Designing a minibinder against E. coli 3-mercaptopyruvate sulfurtransferase

We start with a 90-residue minibinder that lays four strands and a loop against its target, a rhodanese domain of 3-mercaptopyruvate sulfurtransferase from Escherichia coli.

Here is the target: DDPEIQIIDARMASPGQEDRNVAQEYLNGHIPGAVFFDIEALSDHTSPLPHMLPRPETFAVAMRELGVNQDKHLIVYDEGNLFSAPRAWWMLRTFGVEKVSILGGGLAGWQRDDLLLEE

And here is the starting binder: HVKSPEEIVETLKERLGLKDSDIGAKNFFKPPDPRILFMIALFFNHEGRENLFIFEVRYNEDNEVVVDVDKQYGDEELAERAKKIVEELI

Folding the sequences together gives this model.
Amino acid sequence: DDPEIQIIDARMASPGQEDRNVAQEYLNGHIPGAVFFDIEALSDHTSPLPHMLPRPETFAVAMRELGVNQDKHLIVYDEGNLFSAPRAWWMLRTFGVEKVSILGGGLAGWQRDDLLLEE
Amino acid sequence: HVKSPEEIVETLKERLGLKDSDIGAKNFFKPPDPRILFMIALFFNHEGRENLFIFEVRYNEDNEVVVDVDKQYGDEELAERAKKIVEELI
Repeated sequence: DDPEIQIIDARMASPGQEDRNVAQEYLNGHIPGAVFFDIEALSDHTSPLPHMLPRPETFAVAMRELGVNQDKHLIVYDEGNLFSAPRAWWMLRTFGVEKVSILGGGLAGWQRDDLLLEE
Repeated sequence: HVKSPEEIVETLKERLGLKDSDIGAKNFFKPPDPRILFMIALFFNHEGRENLFIFEVRYNEDNEVVVDVDKQYGDEELAERAKKIVEELI
């Protein structure tokens, strides 16, 4: 009930978690209204360095495909360990999103507060 | 001259009076921007209040090392204190 907010699920597998399917975890449960922000899919794979930024036009297409409106306040979360939400936050700011913040406590905190997930 | 992100967090803990149990999460990362030395994300409790600050340690236009602190959540005055502490370390 807050049309100016868009929640972003930025969960990402940490080193040692290579068998995780975070996209499937999103589909199995996410904070209501969240869209999945796939850091790996958005990385520039033409570079030997991991997690290089995509070109701006590639990023813009991806955001449009997600239905993300740059005029909204974007709230980014991860599991609560800050492994990936700060990187997603930084990417969004770098590409010009003015209002982006990180959800304190992440998904773990959401669930600890007994709040429901969406499929 | 520039302290490691680990040393910076330890100094912040000392100067702000934080125990390890007050630290809810921390992460160090290096974006693919050559002007950024490192970033620190720190989620912690201070005097009963949750705080989440993002520190960006980078070169400015004059190749001087500077820090910006983005308060995601918490006390603005504490964010300014934390910024000044980090400024002494870079």

The site is largely hydrophobic. Binder residues A25, F29, A41, L52 and I54 cover a surface formed mainly by the target's L82, P86, W89 and I102, while binder P31, P32, D33, I36 and M39 gather around target W90. Binder F43 rests on the target's G104 and G105. On the polar side, binder N27 and Q72 hydrogen-bond to the target's backbone at L82 and I102 respectively, and binder D70 forms a salt bridge with target R93.

Every structure and every change in binding we discuss comes from computation, not measurement. Each variant is made from the best design so far, which we call the baseline, and is compared with it. Substitutions are always in the binder.

1. We begin with S4P. Its expected effect on affinity: none. Position 4 lies in a loop near the binder's N terminus, where neither serine nor proline keeps in touch with the target. Elsewhere, binder Y73 takes over from F43 against target G104, and the salt bridge to target R93 drops out, all without a net change. The starting design remains the baseline.

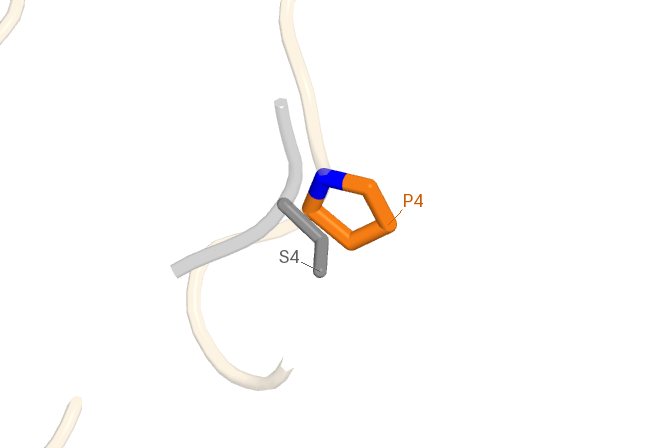
S4P, with the old side chain gray and the new one orange; target residues, blue in close-ups, are too distant to appear here. These views use one predicted model apiece and draw its polar contacts as dashes; the discussion ignores those that don't recur across predictions.

2. With P31F/Q72W included, the binder is predicted to track the baseline closely. In the loop, F31 keeps proline's contact with target W90 and adds R87. On strand 4, W72 retains the backbone hydrogen bond to target I102, leaves W89, and spreads over H73, I75, S101 and L103. The aromatic rings reach more of the target, yet together they bring no advantage, and neither is kept.

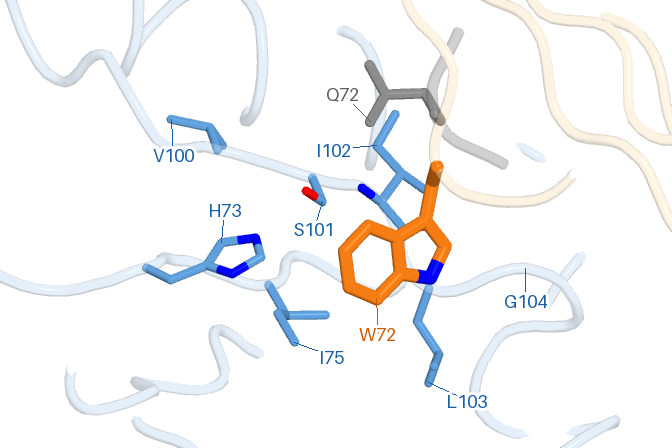
Q72W beside target H73, I75 and the stretch from V100 to G104.

3. Next comes F43H/V67A. The computed verdict: a gain. On strand 2, phenylalanine lay across target G104 and G105, whereas histidine touches only G104, now joined there by binder Y73. Glycines leave their polar backbone accessible, so a smaller, more polar ring may suit this spot. Position 67, on strand 4, has no lasting target contact with either side chain, but we cannot exclude an effect through the binder's fold. Both substitutions enter the baseline.

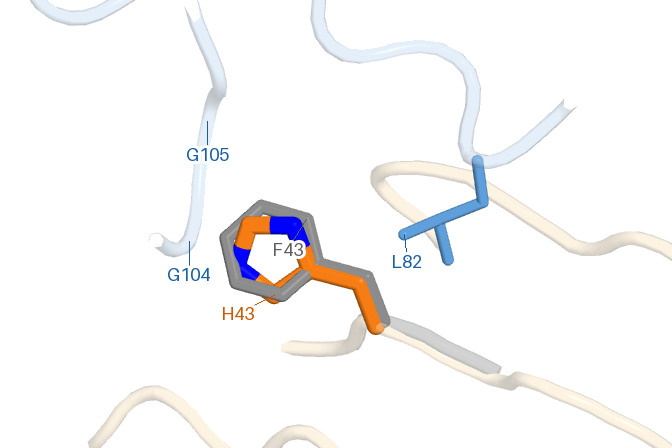
F43H with target L82, G104 and G105.

4. What we model here is F28H/I54L, and it appears to enhance binding. Position 28, on strand 1, does not engage the target before or after. On strand 3, leucine keeps isoleucine's contacts with target W89 and I102 and also reaches P86. The two residues are the same size, but leucine branches farther from the backbone, which plausibly fits this hydrophobic patch better. The pair does not let us assign the credit, and both are carried forward.

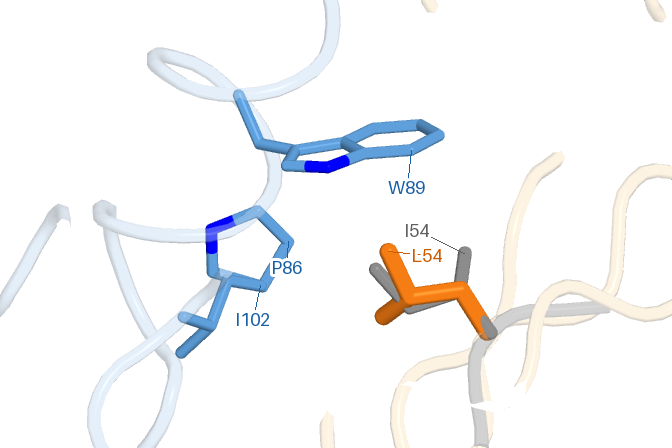
I54L among target P86, W89 and I102.

5. For D33H/K84R, no effect on affinity is expected. Histidine in the binder's loop leans on target W90 just as aspartate did, and position 84, in helix 2, stays out of the interface. Nearby, binder P32 trades target M52 for H51, and binder P34 meets target P50. The negative charge at position 33 seems dispensable, and the baseline stands.

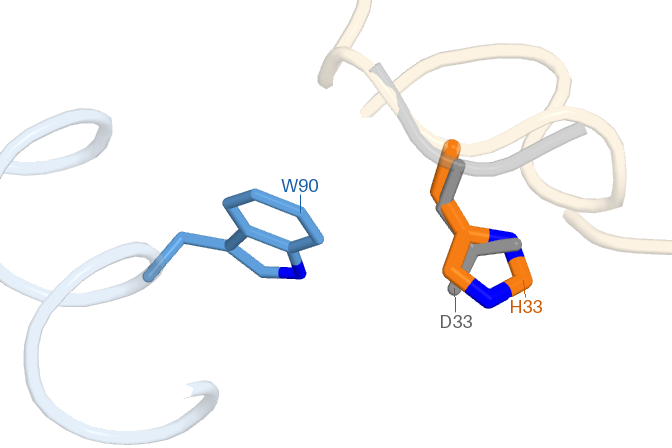
D33H next to target W90.

6. A binder carrying L12I/I36V is predicted to perform much like the baseline. Position 12 is in helix 1 and has no stable contact with the target either way. In the loop, valine is one carbon shorter than isoleucine and no longer reaches target W90. That contact appears to matter little, perhaps because other binder residues still surround the tryptophan. Neither substitution is retained.

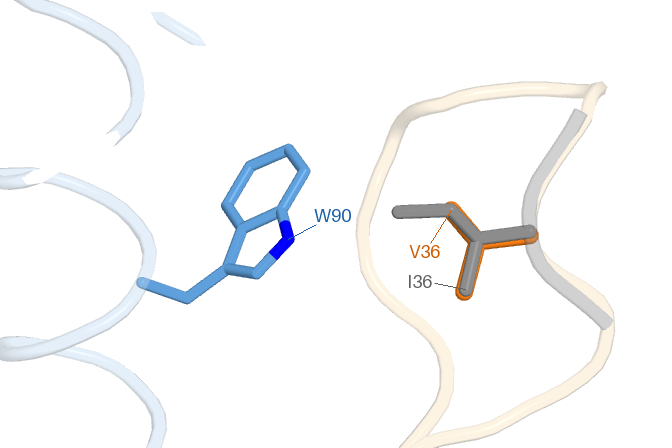
I36V and target W90.

7. Now take I36V/N60D. The predicted verdict: neutral. Valine again falls short of target W90, and position 60, on strand 3, is off the interface as either amide or acid. Binder M39 picks up target W89, and binder E56 hydrogen-bonds to W90, but these additions yield no net benefit. We keep the same baseline.

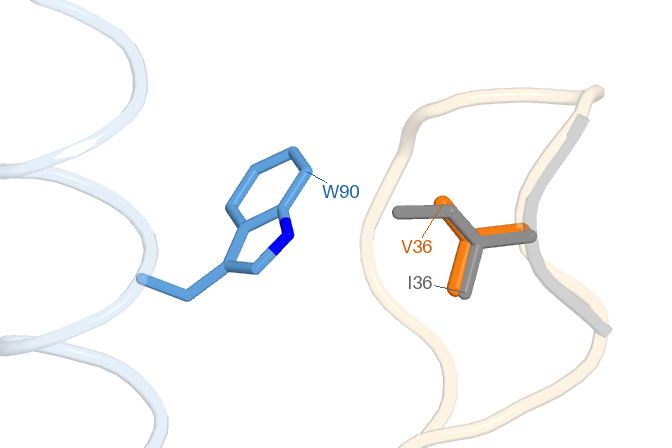
I36V in this variant, shown with target W90.

8. The modeled pair this time is K26N/P31N, and it appears to impair binding. On strand 1, position 26 only grazes target N81 and L82 with either side chain. N31 still touches target W90, but its neighbor P32 loses target L53. Proline restricts the backbone and offers a nonpolar ring, so asparagine may leave the loop looser and less suited to a tryptophan. K26N could also contribute, and both are discarded.

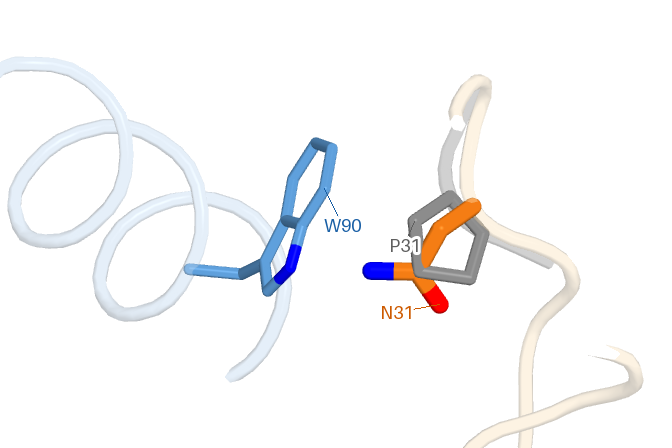
P31N alongside target W90.

9. The predicted effect on affinity of Q72S alone: slightly beneficial. Serine keeps glutamine's contact with target S101 and the hydrogen bond to the I102 backbone, while giving up the packing against I102. Meanwhile, binder M39 reaches target W89, and binder D70 regains its salt bridge with target R93. A shorter side chain may let strand 4 settle more comfortably against the target. Q72S joins the baseline.

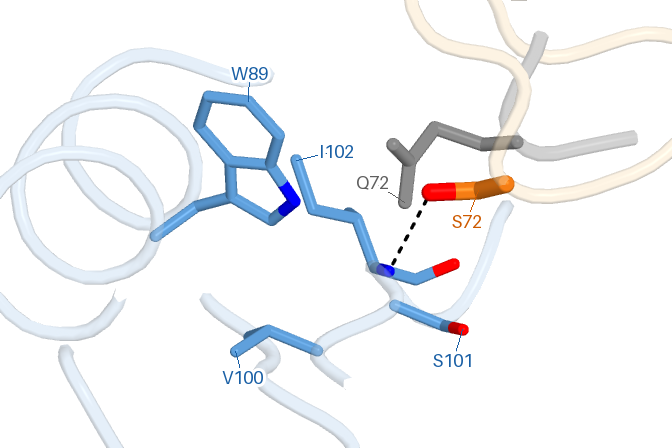
Q72S with target W89, V100, S101 and I102.

10. With K26N/H43T in place, the binder is expected to underperform the baseline. Threonine gives up histidine's contact with target G104 and merely brushes L82, and binder Y73 loses a hydrogen bond it had been making to the G104 backbone. Position 26 stays marginal. Threonine may be too short to cover the glycines, but K26N also appeared in variant 8, so we cannot clear it of blame. The pair is dropped.

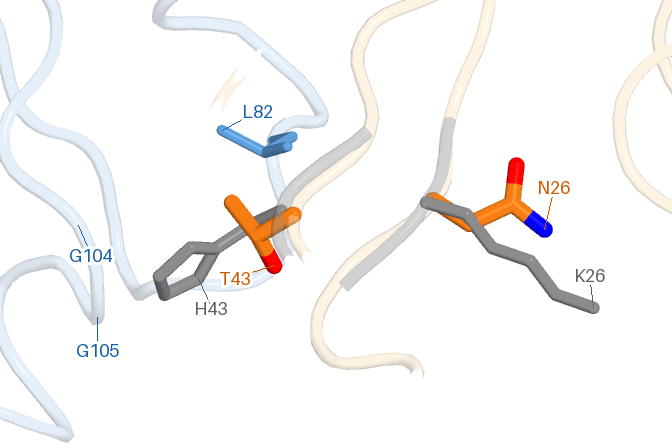
H43T and K26N with target L82, G104 and G105.

11. We turn to I36F/E50Q, and the computed verdict is neutral. Phenylalanine sits against target W90 as isoleucine did, while binder P32 slips off target M52. On strand 3, position 50 loses a faint contact with target G104. We have now seen both smaller and larger hydrophobic residues tolerated at position 36, and the baseline is unchanged.

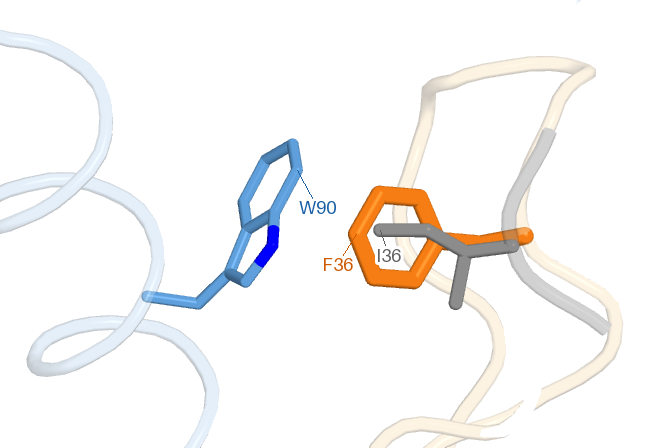
I36F beside target W90.

12. Here we model L54I/S72E, which appears to weaken binding. Returning to isoleucine removes the contact with target P86, mirroring variant 4. Glutamate keeps the backbone bond to target I102 and shifts from S101 to W89, where it adds a hydrogen bond. Binder N27 and Y73 switch backbone partners, and binder M39 leaves W89, suggesting a wider change in seating. This fits a preference for leucine at 54, although the longer, charged residue at 72 may share the cost. Neither is kept.

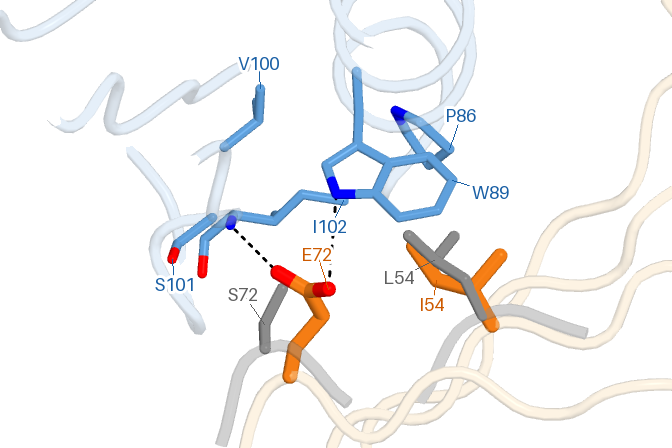
S72E and L54I near target P86, W89, S101 and I102.

13. For D33H by itself, the expected effect on affinity is none. Histidine takes over aspartate's contact with target W90, and the other contacts hold steady. In agreement with variant 5, this loop position seems to have no particular need for an acid. The baseline keeps its aspartate.

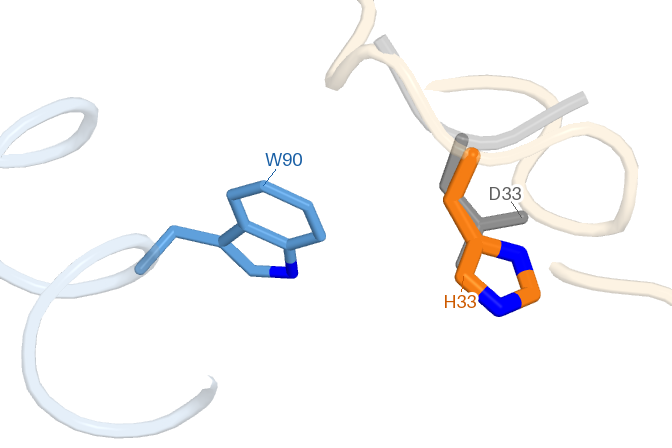
D33H as a lone substitution, with target W90.

14. Once P32E is included, the binder is predicted to fall behind the baseline. Glutamate retains proline's contacts with target M52 and W90, and even adds packing and a backbone hydrogen bond at L53. But binder D33 and I36 come away from W90, and binder S72 from target S101. Proline may be holding the loop in a useful shape, which the new bond cannot make up for. P32 stays.

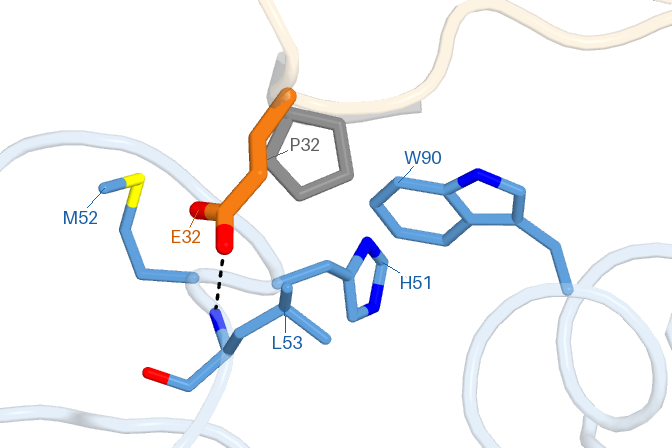
P32E among target H51, M52, L53 and W90.

15. At the same position we have P32V. The modeled verdict: a loss. Valine touches target M52 and L53 but not W90, and binder M39 parts from target W89. Since a charged and a hydrophobic replacement each do worse alone, we can reasonably infer that proline's ring and constrained backbone are what count. Again, the baseline keeps P32.

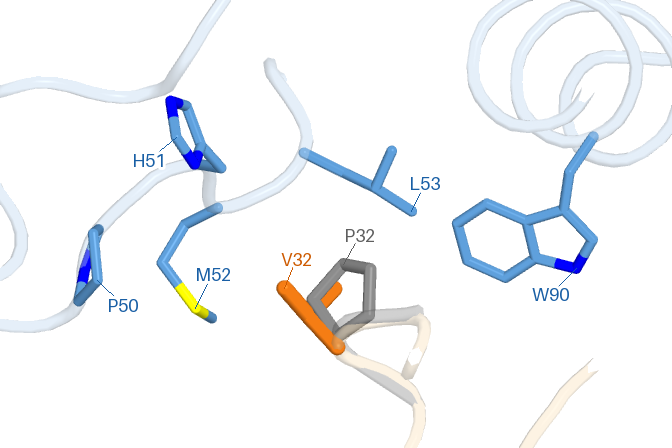
P32V with target P50 through L53, and W90.

16. When we model F29W/S72L, binding appears slightly impaired. On strand 1, tryptophan keeps target P86 and R87 but, despite its size, loses phenylalanine's contact with W90. Leucine at 72 lies against target W89, S101 and I102 without the backbone hydrogen bond. Binder L54 also loses target P86, and binder M39 loses W89. The extra bulk at either position may disturb the neighboring fit, and the pair is set aside.

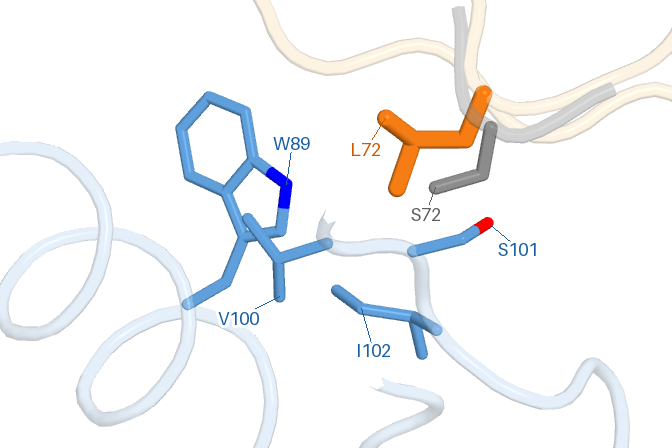
S72L near target W89, V100, S101 and I102.

17. The predicted effect on affinity of N27S/D70F: strongly detrimental. In the baseline, N27 on strand 1 hydrogen-bonds to the backbone of target N81 and rests on L82, while D70 on strand 4 touches target W89 and pairs with R93. The variant cannot be placed reliably on the target, so we have no new contacts to interpret. Serine may be too short for the bond, and phenylalanine cannot form the salt bridge, but their effects are not separable. Both are rejected.

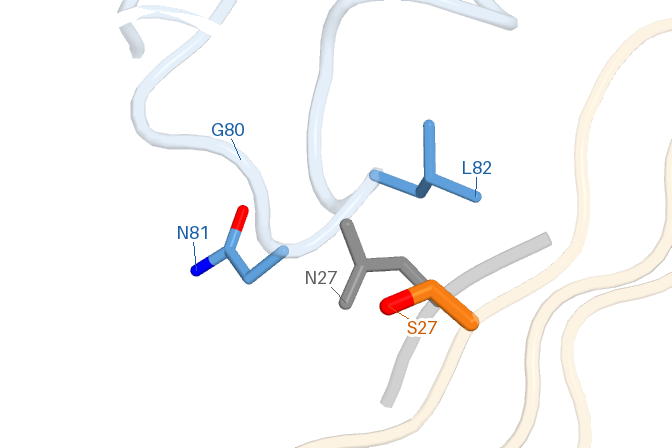
N27S with target G80, N81 and L82, the baseline binder superimposed on the variant's pose.

18. With N27R/H43F, the binder is expected to bind less well than the baseline. Arginine preserves the bond to target N81 and the contact with L82, and extends to F83. Phenylalanine once more spans target G104 and G105. However, binder A41 loses target L82, and binder S72 loses S101. The result is consistent with histidine being preferable at 43, as variant 3 suggested, though arginine may also crowd its surroundings. The baseline holds.

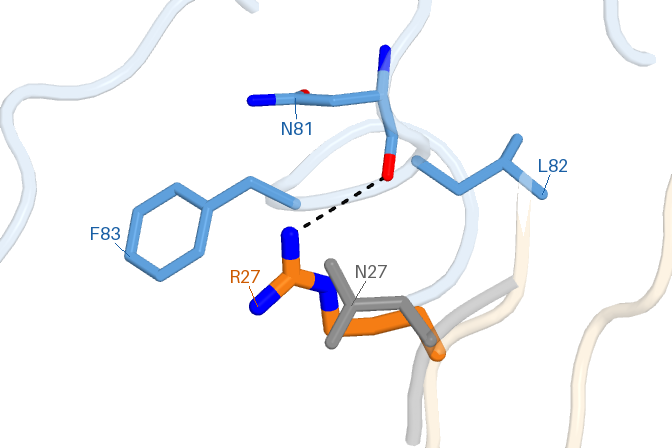
N27R beside target N81, L82 and F83.

19. What is modeled in this case is N27F, and it appears to impair binding severely. The binder's placement becomes too uncertain for us to read contacts from it, but this time a single substitution is responsible. Phenylalanine has no side-chain group that can hydrogen-bond to the backbone of target N81, and its rigid ring probably fits poorly in the space asparagine occupied. N27 is retained.

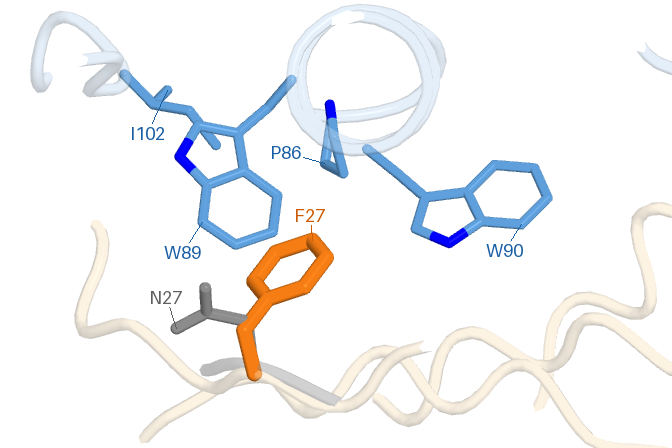
N27F with target P86, W89, W90 and I102, the baseline binder superimposed on the variant's pose.

The best design overall is therefore variant 9, which carries F28H/F43H/I54L/V67A/Q72S. It is predicted to bind far better than the starting design, and its interface is modeled with confidence.

Here is its sequence: HVKSPEEIVETLKERLGLKDSDIGAKNHFKPPDPRILFMIALHFNHEGRENLFLFEVRYNEDNEVVADVDKSYGDEELAERAKKIVEELI

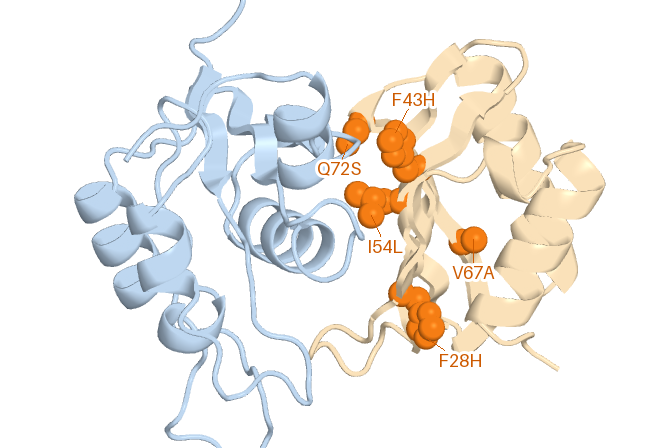
The whole final complex, with the target pale blue, the binder pale orange and the side chains that differ from the start shown as orange spheres.

So what does this target want from a binder? At the center, the predictions favor well-fitted hydrophobic side chains over target L82, P86, W89, W90 and I102, supplied by binder A25, F29, M39, A41, L52 and L54. Leucine looks preferable to isoleucine at 54, although it never changes alone. Beside target W90, they favor proline at binder position 32, whereas positions 33 and 36 tolerate the alternatives tried.

Around that center, the predictions favor modestly sized polar residues facing the target's backbone: asparagine at 27 for N81, serine at 72 for I102 and, on evidence from paired substitutions, histidine at 43 alongside binder Y73 for G104. Binder D70 complements target R93, though that salt bridge can lapse without a predicted penalty.

The clearest things to avoid are phenylalanine at 27 and replacing P32. Other substitutions at 27, and moves away from H43, are suspect too. Above all, the predictions do not reward added bulk or added contacts for their own sake, and a new contact is worth judging by what the neighboring residues give up to make room for it.